Engineer: The binder covers a patch of helices and loops on the G/U mismatch-specific uracil-DNA glycosylase of Methylobacillus.

The target sequence is MPQQHMLVHSFPPAITPGCRVLILGSMPGKRSLEMQAYYAHPQNLFWPFITHLFNIPPESGYQERLRLLNQQHIGIWDVLKECVRTSSLDGDIEETSIVANDFSALFMQFPHIRHIFFNGSKAEQAFRRHVLKRQIIPAHLHYHKLPSTSPANASIKKEHKLAQWQQIISAIDG

The starting design, an 82-residue minibinder, is MSEEKKLGKLEIKDEKGKVVLAYPLEWLMAGLSKEEVKAQIEGTEEALKEAPESDKENREELEFFKKKFEEYLKELEKKEKQ

Computed backbone of the complex, before any changes:
Amino acid sequence: MPQQHMLVHSFPPAITPGCRVLILGSMPGKRSLEMQAYYAHPQNLFWPFITHLFNIPPESGYQERLRLLNQQHIGIWDVLKECVRTSSLDGDIEETSIVANDFSALFMQFPHIRHIFFNGSKAEQAFRRHVLKRQIIPAHLHYHKLPSTSPANASIKKEHKLAQWQQIISAIDG
Amino acid sequence: MSEEKKLGKLEIKDEKGKVVLAYPLEWLMAGLSKEEVKAQIEGTEEALKEAPESDKENREELEFFKKKFEEYLKELEKKEKQ
Repeated sequence: MPQQHMLVHSFPPAITPGCRVLILGSMPGKRSLEMQAYYAHPQNLFWPFITHLFNIPPESGYQERLRLLNQQHIGIWDVLKECVRTSSLDGDIEETSIVANDFSALFMQFPHIRHIFFNGSKAEQAFRRHVLKRQIIPAHLHYHKLPSTSPANASIKKEHKLAQWQQIISAIDG
Repeated sequence: MSEEKKLGKLEIKDEKGKVVLAYPLEWLMAGLSKEEVKAQIEGTEEALKEAPESDKENREELEFFKKKFEEYLKELEKKEKQ
């Protein structure tokens, strides 16, 4: 099978005006791009954690899960808008190809966001490197890093990841 | 509905063996079309080809998910013919 560089695009944000929390990944994985849905890999812990923490019914379809998440004042997006990546490797991004999403515009449209939670270190690093250094971002935001829900990150036990993800509950109220 | 037709669940346990999260696998299937289920099966097969043979727990989990998607595909196909 020939190796091929692919230009990939992330999704629009899933956010509403009442959101106070924004959860950020770096870029959708291969399975999520194929399914056109956030965190679609069956081994990704994002939806198990979120549905557990916010009592979202297990039979809820993807679009209903997004709606219920927004109803809890939580939006989701990714840091990167587009990049070039090989079709065979998930983390093999060509650094010079990176275009970040426009967060300056997002925060003007959604002024009630106060807390940013990074789903993993790659999301945090991408935001610092490609957003904070290049865009005008409000000074009132609070930044938090959470252990990645990706199956590729097995260094932290799932129960300990869940405990750290509980931080989101406090942020919504605050 | 019989217990044989229930989807399984993923459990996260603490160090004492208590379940702290039960993930009902219905969420993986909820709202998926037949074509989306087929895509998940294909993606899981690709992941199995790429997973190291030494990573036995990961491979077992992938086989489990593949089996569950295949069972759900059969249910969807039955409903179309009724």

Analyst: Every structure and outcome here is a model's prediction, untested by experiment.

Engineer: Describe the change in predicted affinity from the binder mutations W27→Y + E36→Q + A39→E.

Analyst: Predicted affinity rises sharply, making this mutant the incumbent. In the first helix, Y27 keeps target P58 and adds E59. In the second, Q36 trades target M35 for hydrogen bonds to R31 and E34, while E39 forms a salt bridge with R31. The charges plausibly match better, but the pose also shifts, so no single mutation earns the credit.

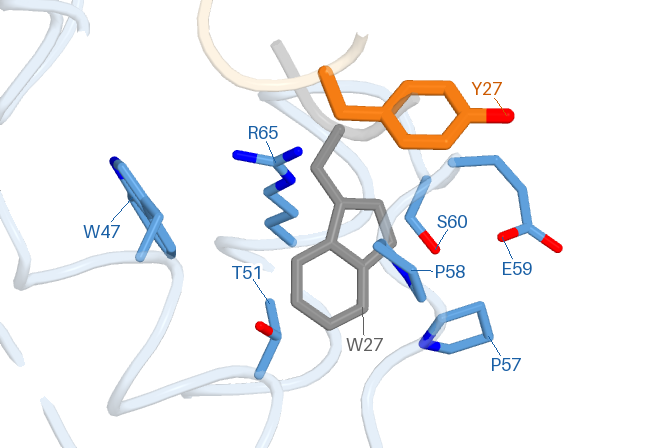
W27→Y near target P58 and E59, with the old side chain gray, the new one orange and target residues blue. Here and below, any dashes link polar atoms that lie close in one sampled model; the description keeps to bonds found in a majority of the models.

Engineer: What does A30→R + F69→Y do to binding?

Analyst: It strengthens predicted binding and becomes the incumbent. Loop residue A30 only grazes the target, whereas arginine reaches the backbone of target P58, E59 and S60 with hydrogen bonds. In the third helix, Y69 keeps phenylalanine's packing on target P42 and Q43 and adds a hydrogen bond to Q43. Either could help.

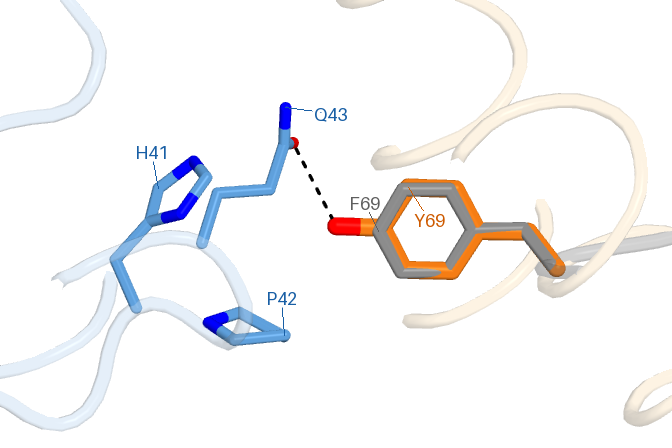
F69→Y beside target P42 and Q43.

Engineer: Is V20→L + N58→H an improvement or a regression?

Analyst: Neither; it is predicted to perform on par, so the incumbent stays. Strand position 20 bonds to target H52 through its backbone, which leucine preserves. Histidine rests on target A154 as asparagine does.

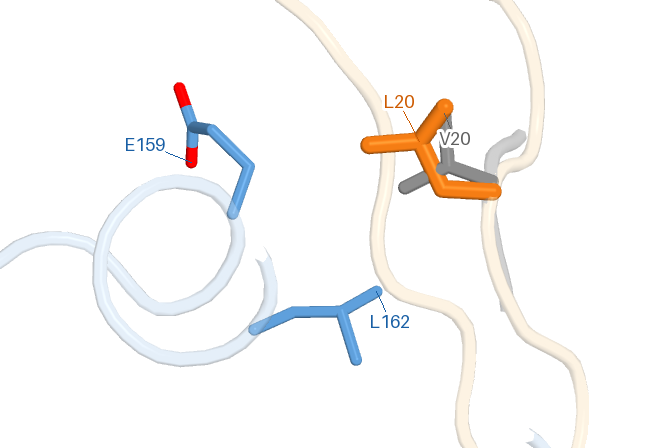
V20→L near target E159 and L162.

Engineer: Before I order D55→K + F65→W, does it hurt binding?

Analyst: No, it is essentially neutral in the model, and is not kept. Loop position 55 has no lasting target contact with either charge. W65 extends from target Q43 to P42, but binder Y69 loses its packing on Q43, perhaps offsetting that.

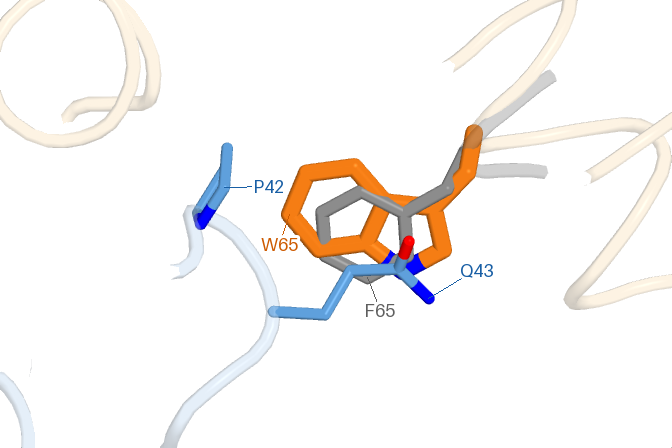
F65→W beside target P42 and Q43.

Engineer: If we make I12→Q + L21→N + E39→W, do we lose affinity?

Analyst: Yes, predicted affinity falls steeply, with no reliable pose. In the incumbent, the strand residues I12 and L21 pack around target F49, with L21 also covering P48, H52 and L162. Polar amides probably suit that largely hydrophobic patch poorly, and tryptophan cannot keep the salt bridge to target R31.

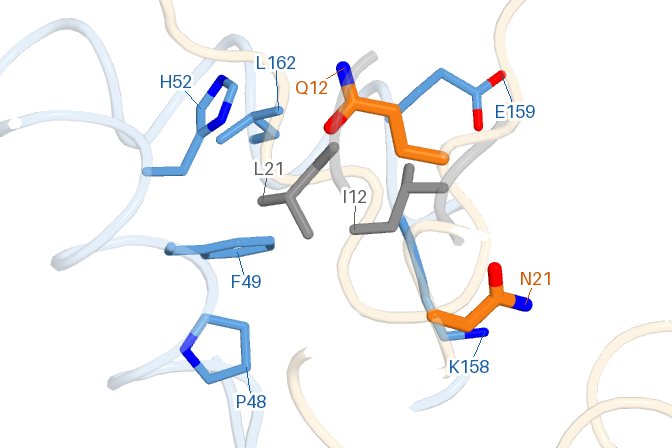
L21→N + I12→Q overlaid on the incumbent's pose, near target F49, H52 and L162.

Engineer: Does E15→L + E39→K reduce affinity?

Analyst: Yes, greatly in the prediction, and the binder finds no clear placement. Leucine removes a loop charge close to target E159, but lysine puts a positive charge where E39 pairs with target R31. That reversal is a plausible cause, though not isolated.

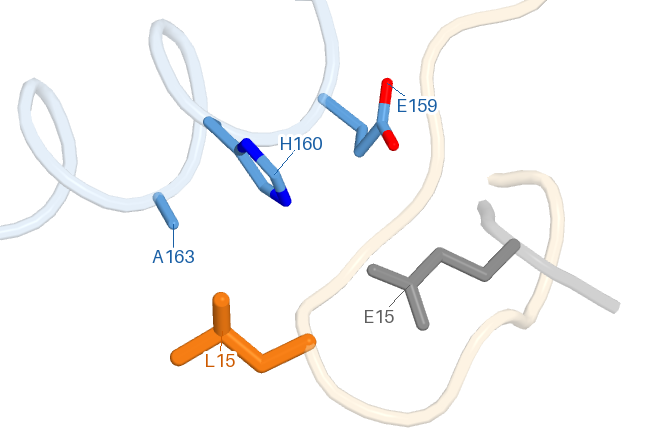
E15→L overlaid on the incumbent's pose, near target E159 and H160.

Engineer: How does predicted affinity change with V20→Y + L28→V?

Analyst: It falls a long way, leaving the pose uncertain. Valine may be too short to replace L28, in the first helix, against target P42 and P48. A bulky tyrosine might also disturb the backbone bond to target H52.

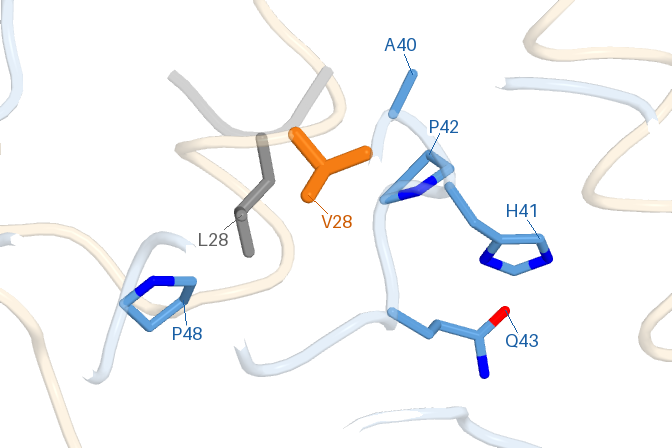
L28→V overlaid on the incumbent's pose, near target P42 and P48.

Engineer: What does G31→L + Q36→M do to binding?

Analyst: It weakens predicted binding severely, and no dependable pose emerges. Q36 packs against target R31 and bonds to it through the backbone, which methionine could in principle also do. G31 hardly reaches target M35, so the contacts explain little; the loop may need glycine's flexibility.

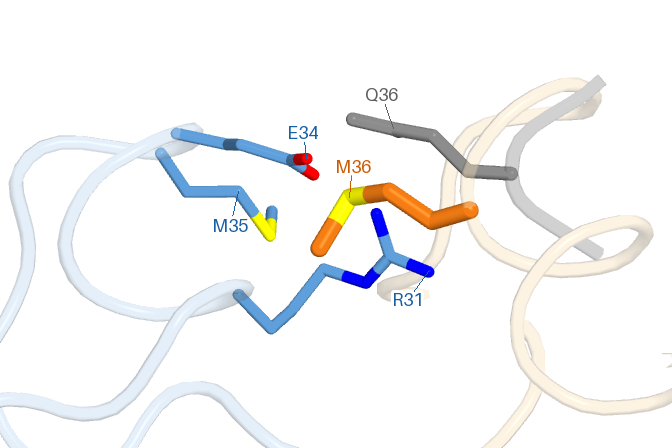
Q36→M overlaid on the incumbent's pose, near target R31, E34 and M35.

Engineer: Is D14→H + Y27→H an improvement or a regression?

Analyst: A large predicted regression, without a trustworthy pose. Loop residue D14 only brushes target E159, while Y27 lies against target P58 and E59. A smaller, more polar ring may cover that proline less well.

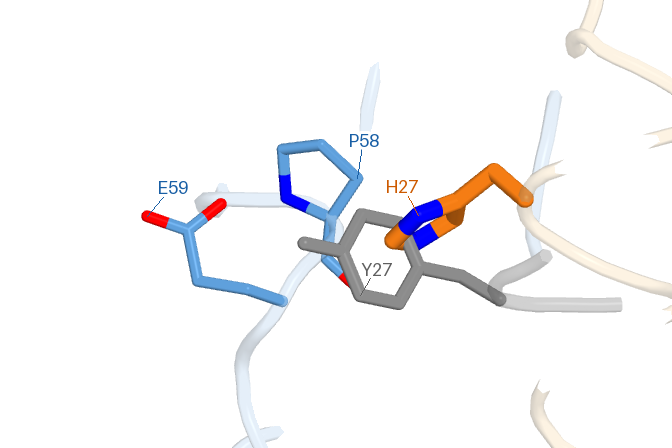
Y27→H overlaid on the incumbent's pose, near target P58 and E59.

Engineer: Before L28→F + E57→S + E61→N goes on the order sheet, does it hurt?

Analyst: Yes, predicted binding suffers badly, and the placement is unresolved. The third helix gives up the glutamates that pair with target K157 and K158. Phenylalanine may also crowd the space leucine fills by target P42 and P48.

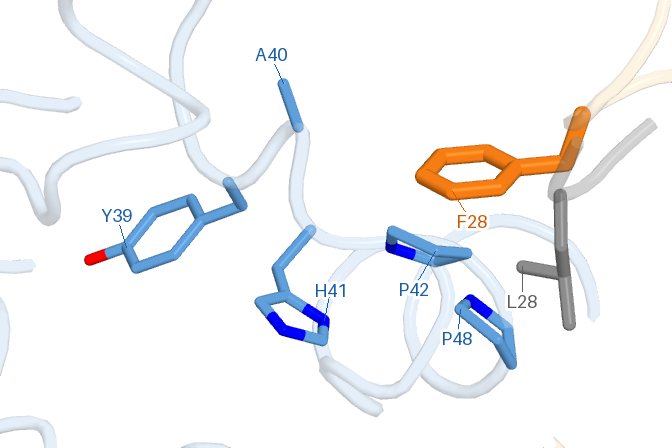
L28→F near target P42 and P48.

Engineer: If we make E15→Q + L21→Q + N58→I, do we lose affinity?

Analyst: Yes, predicted affinity drops heavily. Q15 gains packing on target H160 and A163, and I58 stays on A154. Q21 hydrogen-bonds to target T51 but leaves P48, F49 and L162, and binder I12 loses target K158 and E159. The new bond seems poor compensation for hydrophobic packing.

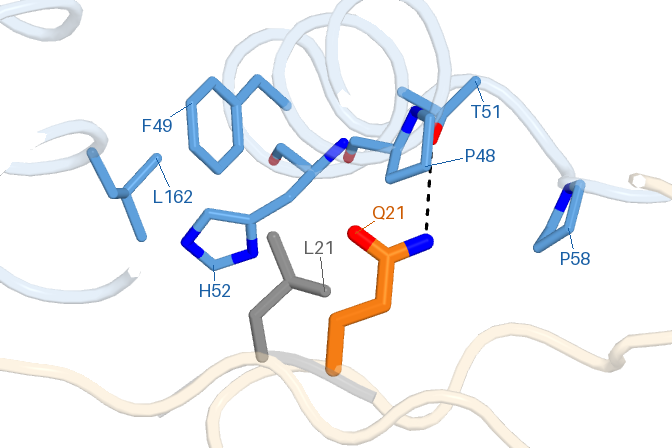
L21→Q among target P48, F49, T51 and H52.

Engineer: Does Q40→N + Y69→N reduce affinity?

Analyst: Yes, the model expects a reduction. In the second helix, the shorter N40 keeps the hydrogen bond to target R31 but loses H41 and P42. N69 loses the ring's contacts with target P42 and Q43. Both appear to lack reach.

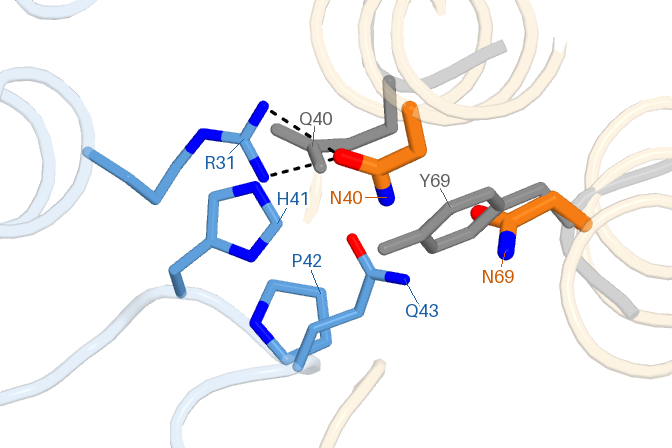
Q40→N + Y69→N near target R31, H41, P42 and Q43.

Engineer: Describe the predicted effect of M29→F + Q40→M + N58→H.

Analyst: Predicted affinity holds steady, and the incumbent remains. M40 replaces hydrogen bonds to target R31 and H41 with packing and keeps P42. F29 adds a contact with target P42, and H58 stays on A154. Length may matter more than polarity at position 40, unless F29 masks a loss.

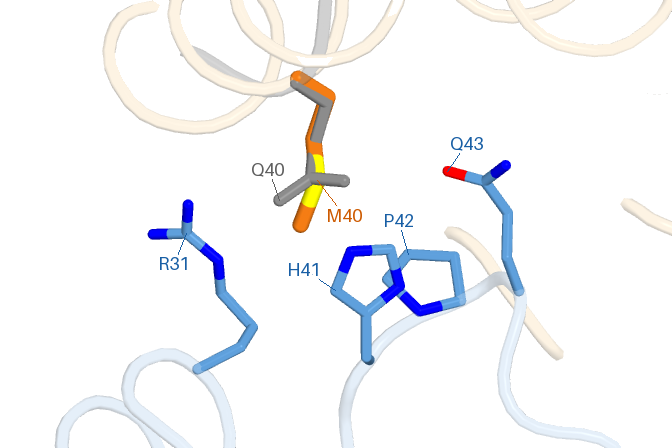
Q40→M beside target R31, H41 and P42.

Engineer: What does R30→K + Q36→E + Y69→F do to binding?

Analyst: It weakens predicted binding greatly. K30 loses arginine's bonds to the target backbone, and F69 loses the hydrogen bond to target Q43. E36 pairs with target R31 but sits near the like-charged E34, and binder E39 and Q40 both lose their bonds to R31.

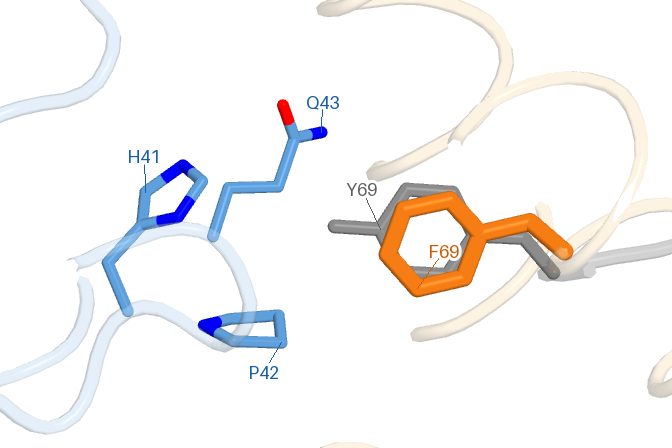
Y69→F beside target P42 and Q43.

Engineer: Is K13→A + Y23→F + L32→V an improvement or a regression?

Analyst: A major predicted regression. Position 13 stays marginal, and F23 keeps tyrosine's packing on target P48, T51 and P58. Loop position 32 moves from target R31 to M35, and the third helix loses target K157 and A154. These contacts do not clearly explain so large a drop.

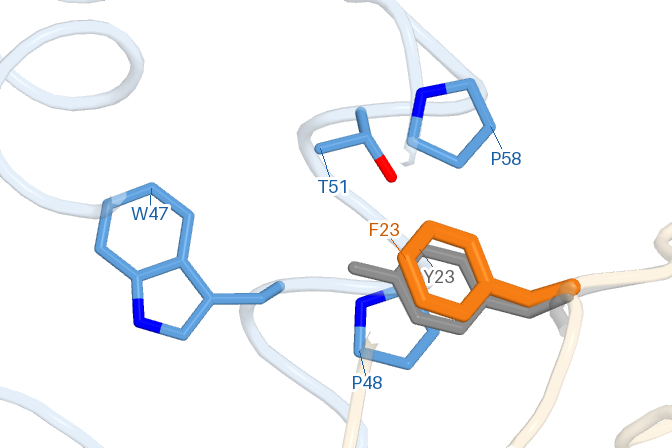
Y23→F near target P48, T51 and P58.

Engineer: Before I order Y23→L + F65→Y + Y69→F, does it hurt binding?

Analyst: Yes, predicted binding suffers greatly, with no settled pose. Leucine removes the strand's ring from target P48, T51 and P58. Beside target Q43, position 65 gains a hydroxyl while 69 loses its hydrogen-bonding one. Their effects cannot be separated.

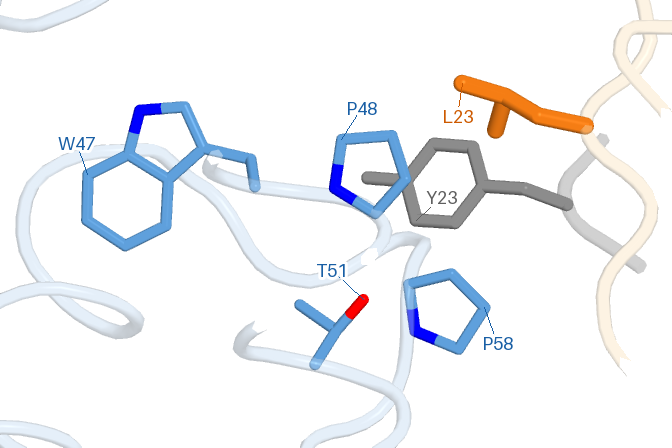
Y23→L near target P48, T51 and P58.

Engineer: If we make V20→G + L21→N + G31→L, do we lose affinity?

Analyst: Yes, predicted affinity falls steeply, and no credible pose remains. Glycine may loosen the strand bonded to target H52, asparagine again removes the leucine from target F49 and L162, and the loop again loses its glycine.

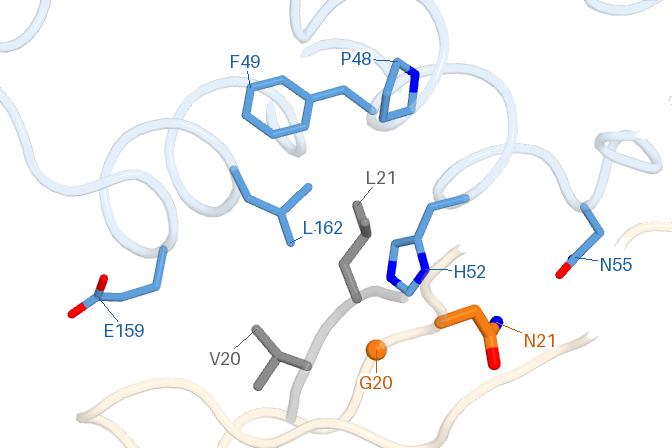
L21→N + V20→G overlaid on the incumbent's pose, near target F49, H52 and L162.

Engineer: Which design comes out best?

Analyst: The one carrying W27→Y + A30→R + E36→Q + A39→E + F69→Y, with a confidently modelled interface and far stronger predicted binding than the start.

Its sequence is MSEEKKLGKLEIKDEKGKVVLAYPLEYLMRGLSKEQVKEQIEGTEEALKEAPESDKENREELEFFKKKYEEYLKELEKKEKQ

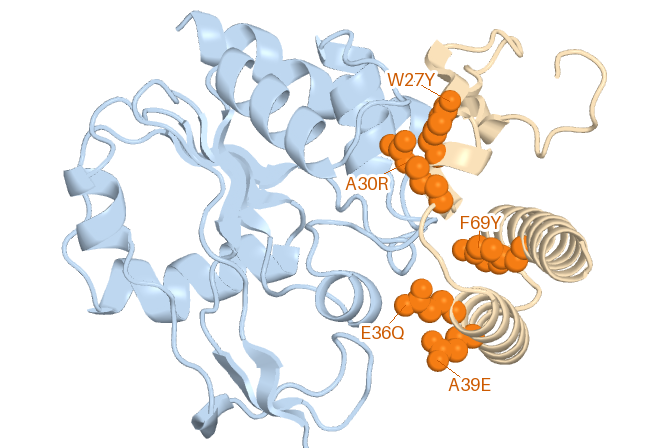
The final complex, with the target pale blue, the binder pale orange and the changed side chains as orange spheres.

Engineer: What does this target want from a binder?

Analyst: Mutations come in groups, so individual roles are inferred. The predictions favor hydrophobic I12 and L21 around target F49, leucine at 28 against target P42 and P48, and tyrosines at 23 and 27 on target P58. They favor arginine at 30 for the backbone of target P58 to S60, and tyrosine at 69 for target Q43. Target R31 is best met by neutral Q36, acidic E39 and a long side chain at 40, and target K157 and K158 by glutamates at 57 and 61.

Binder positions 55, 58 and 65 tolerate some change. The predictions argue against polar residues at 21, losing the acid at 39, resizing L28, replacing G31, and shortening the side chains at 40 and 69 together.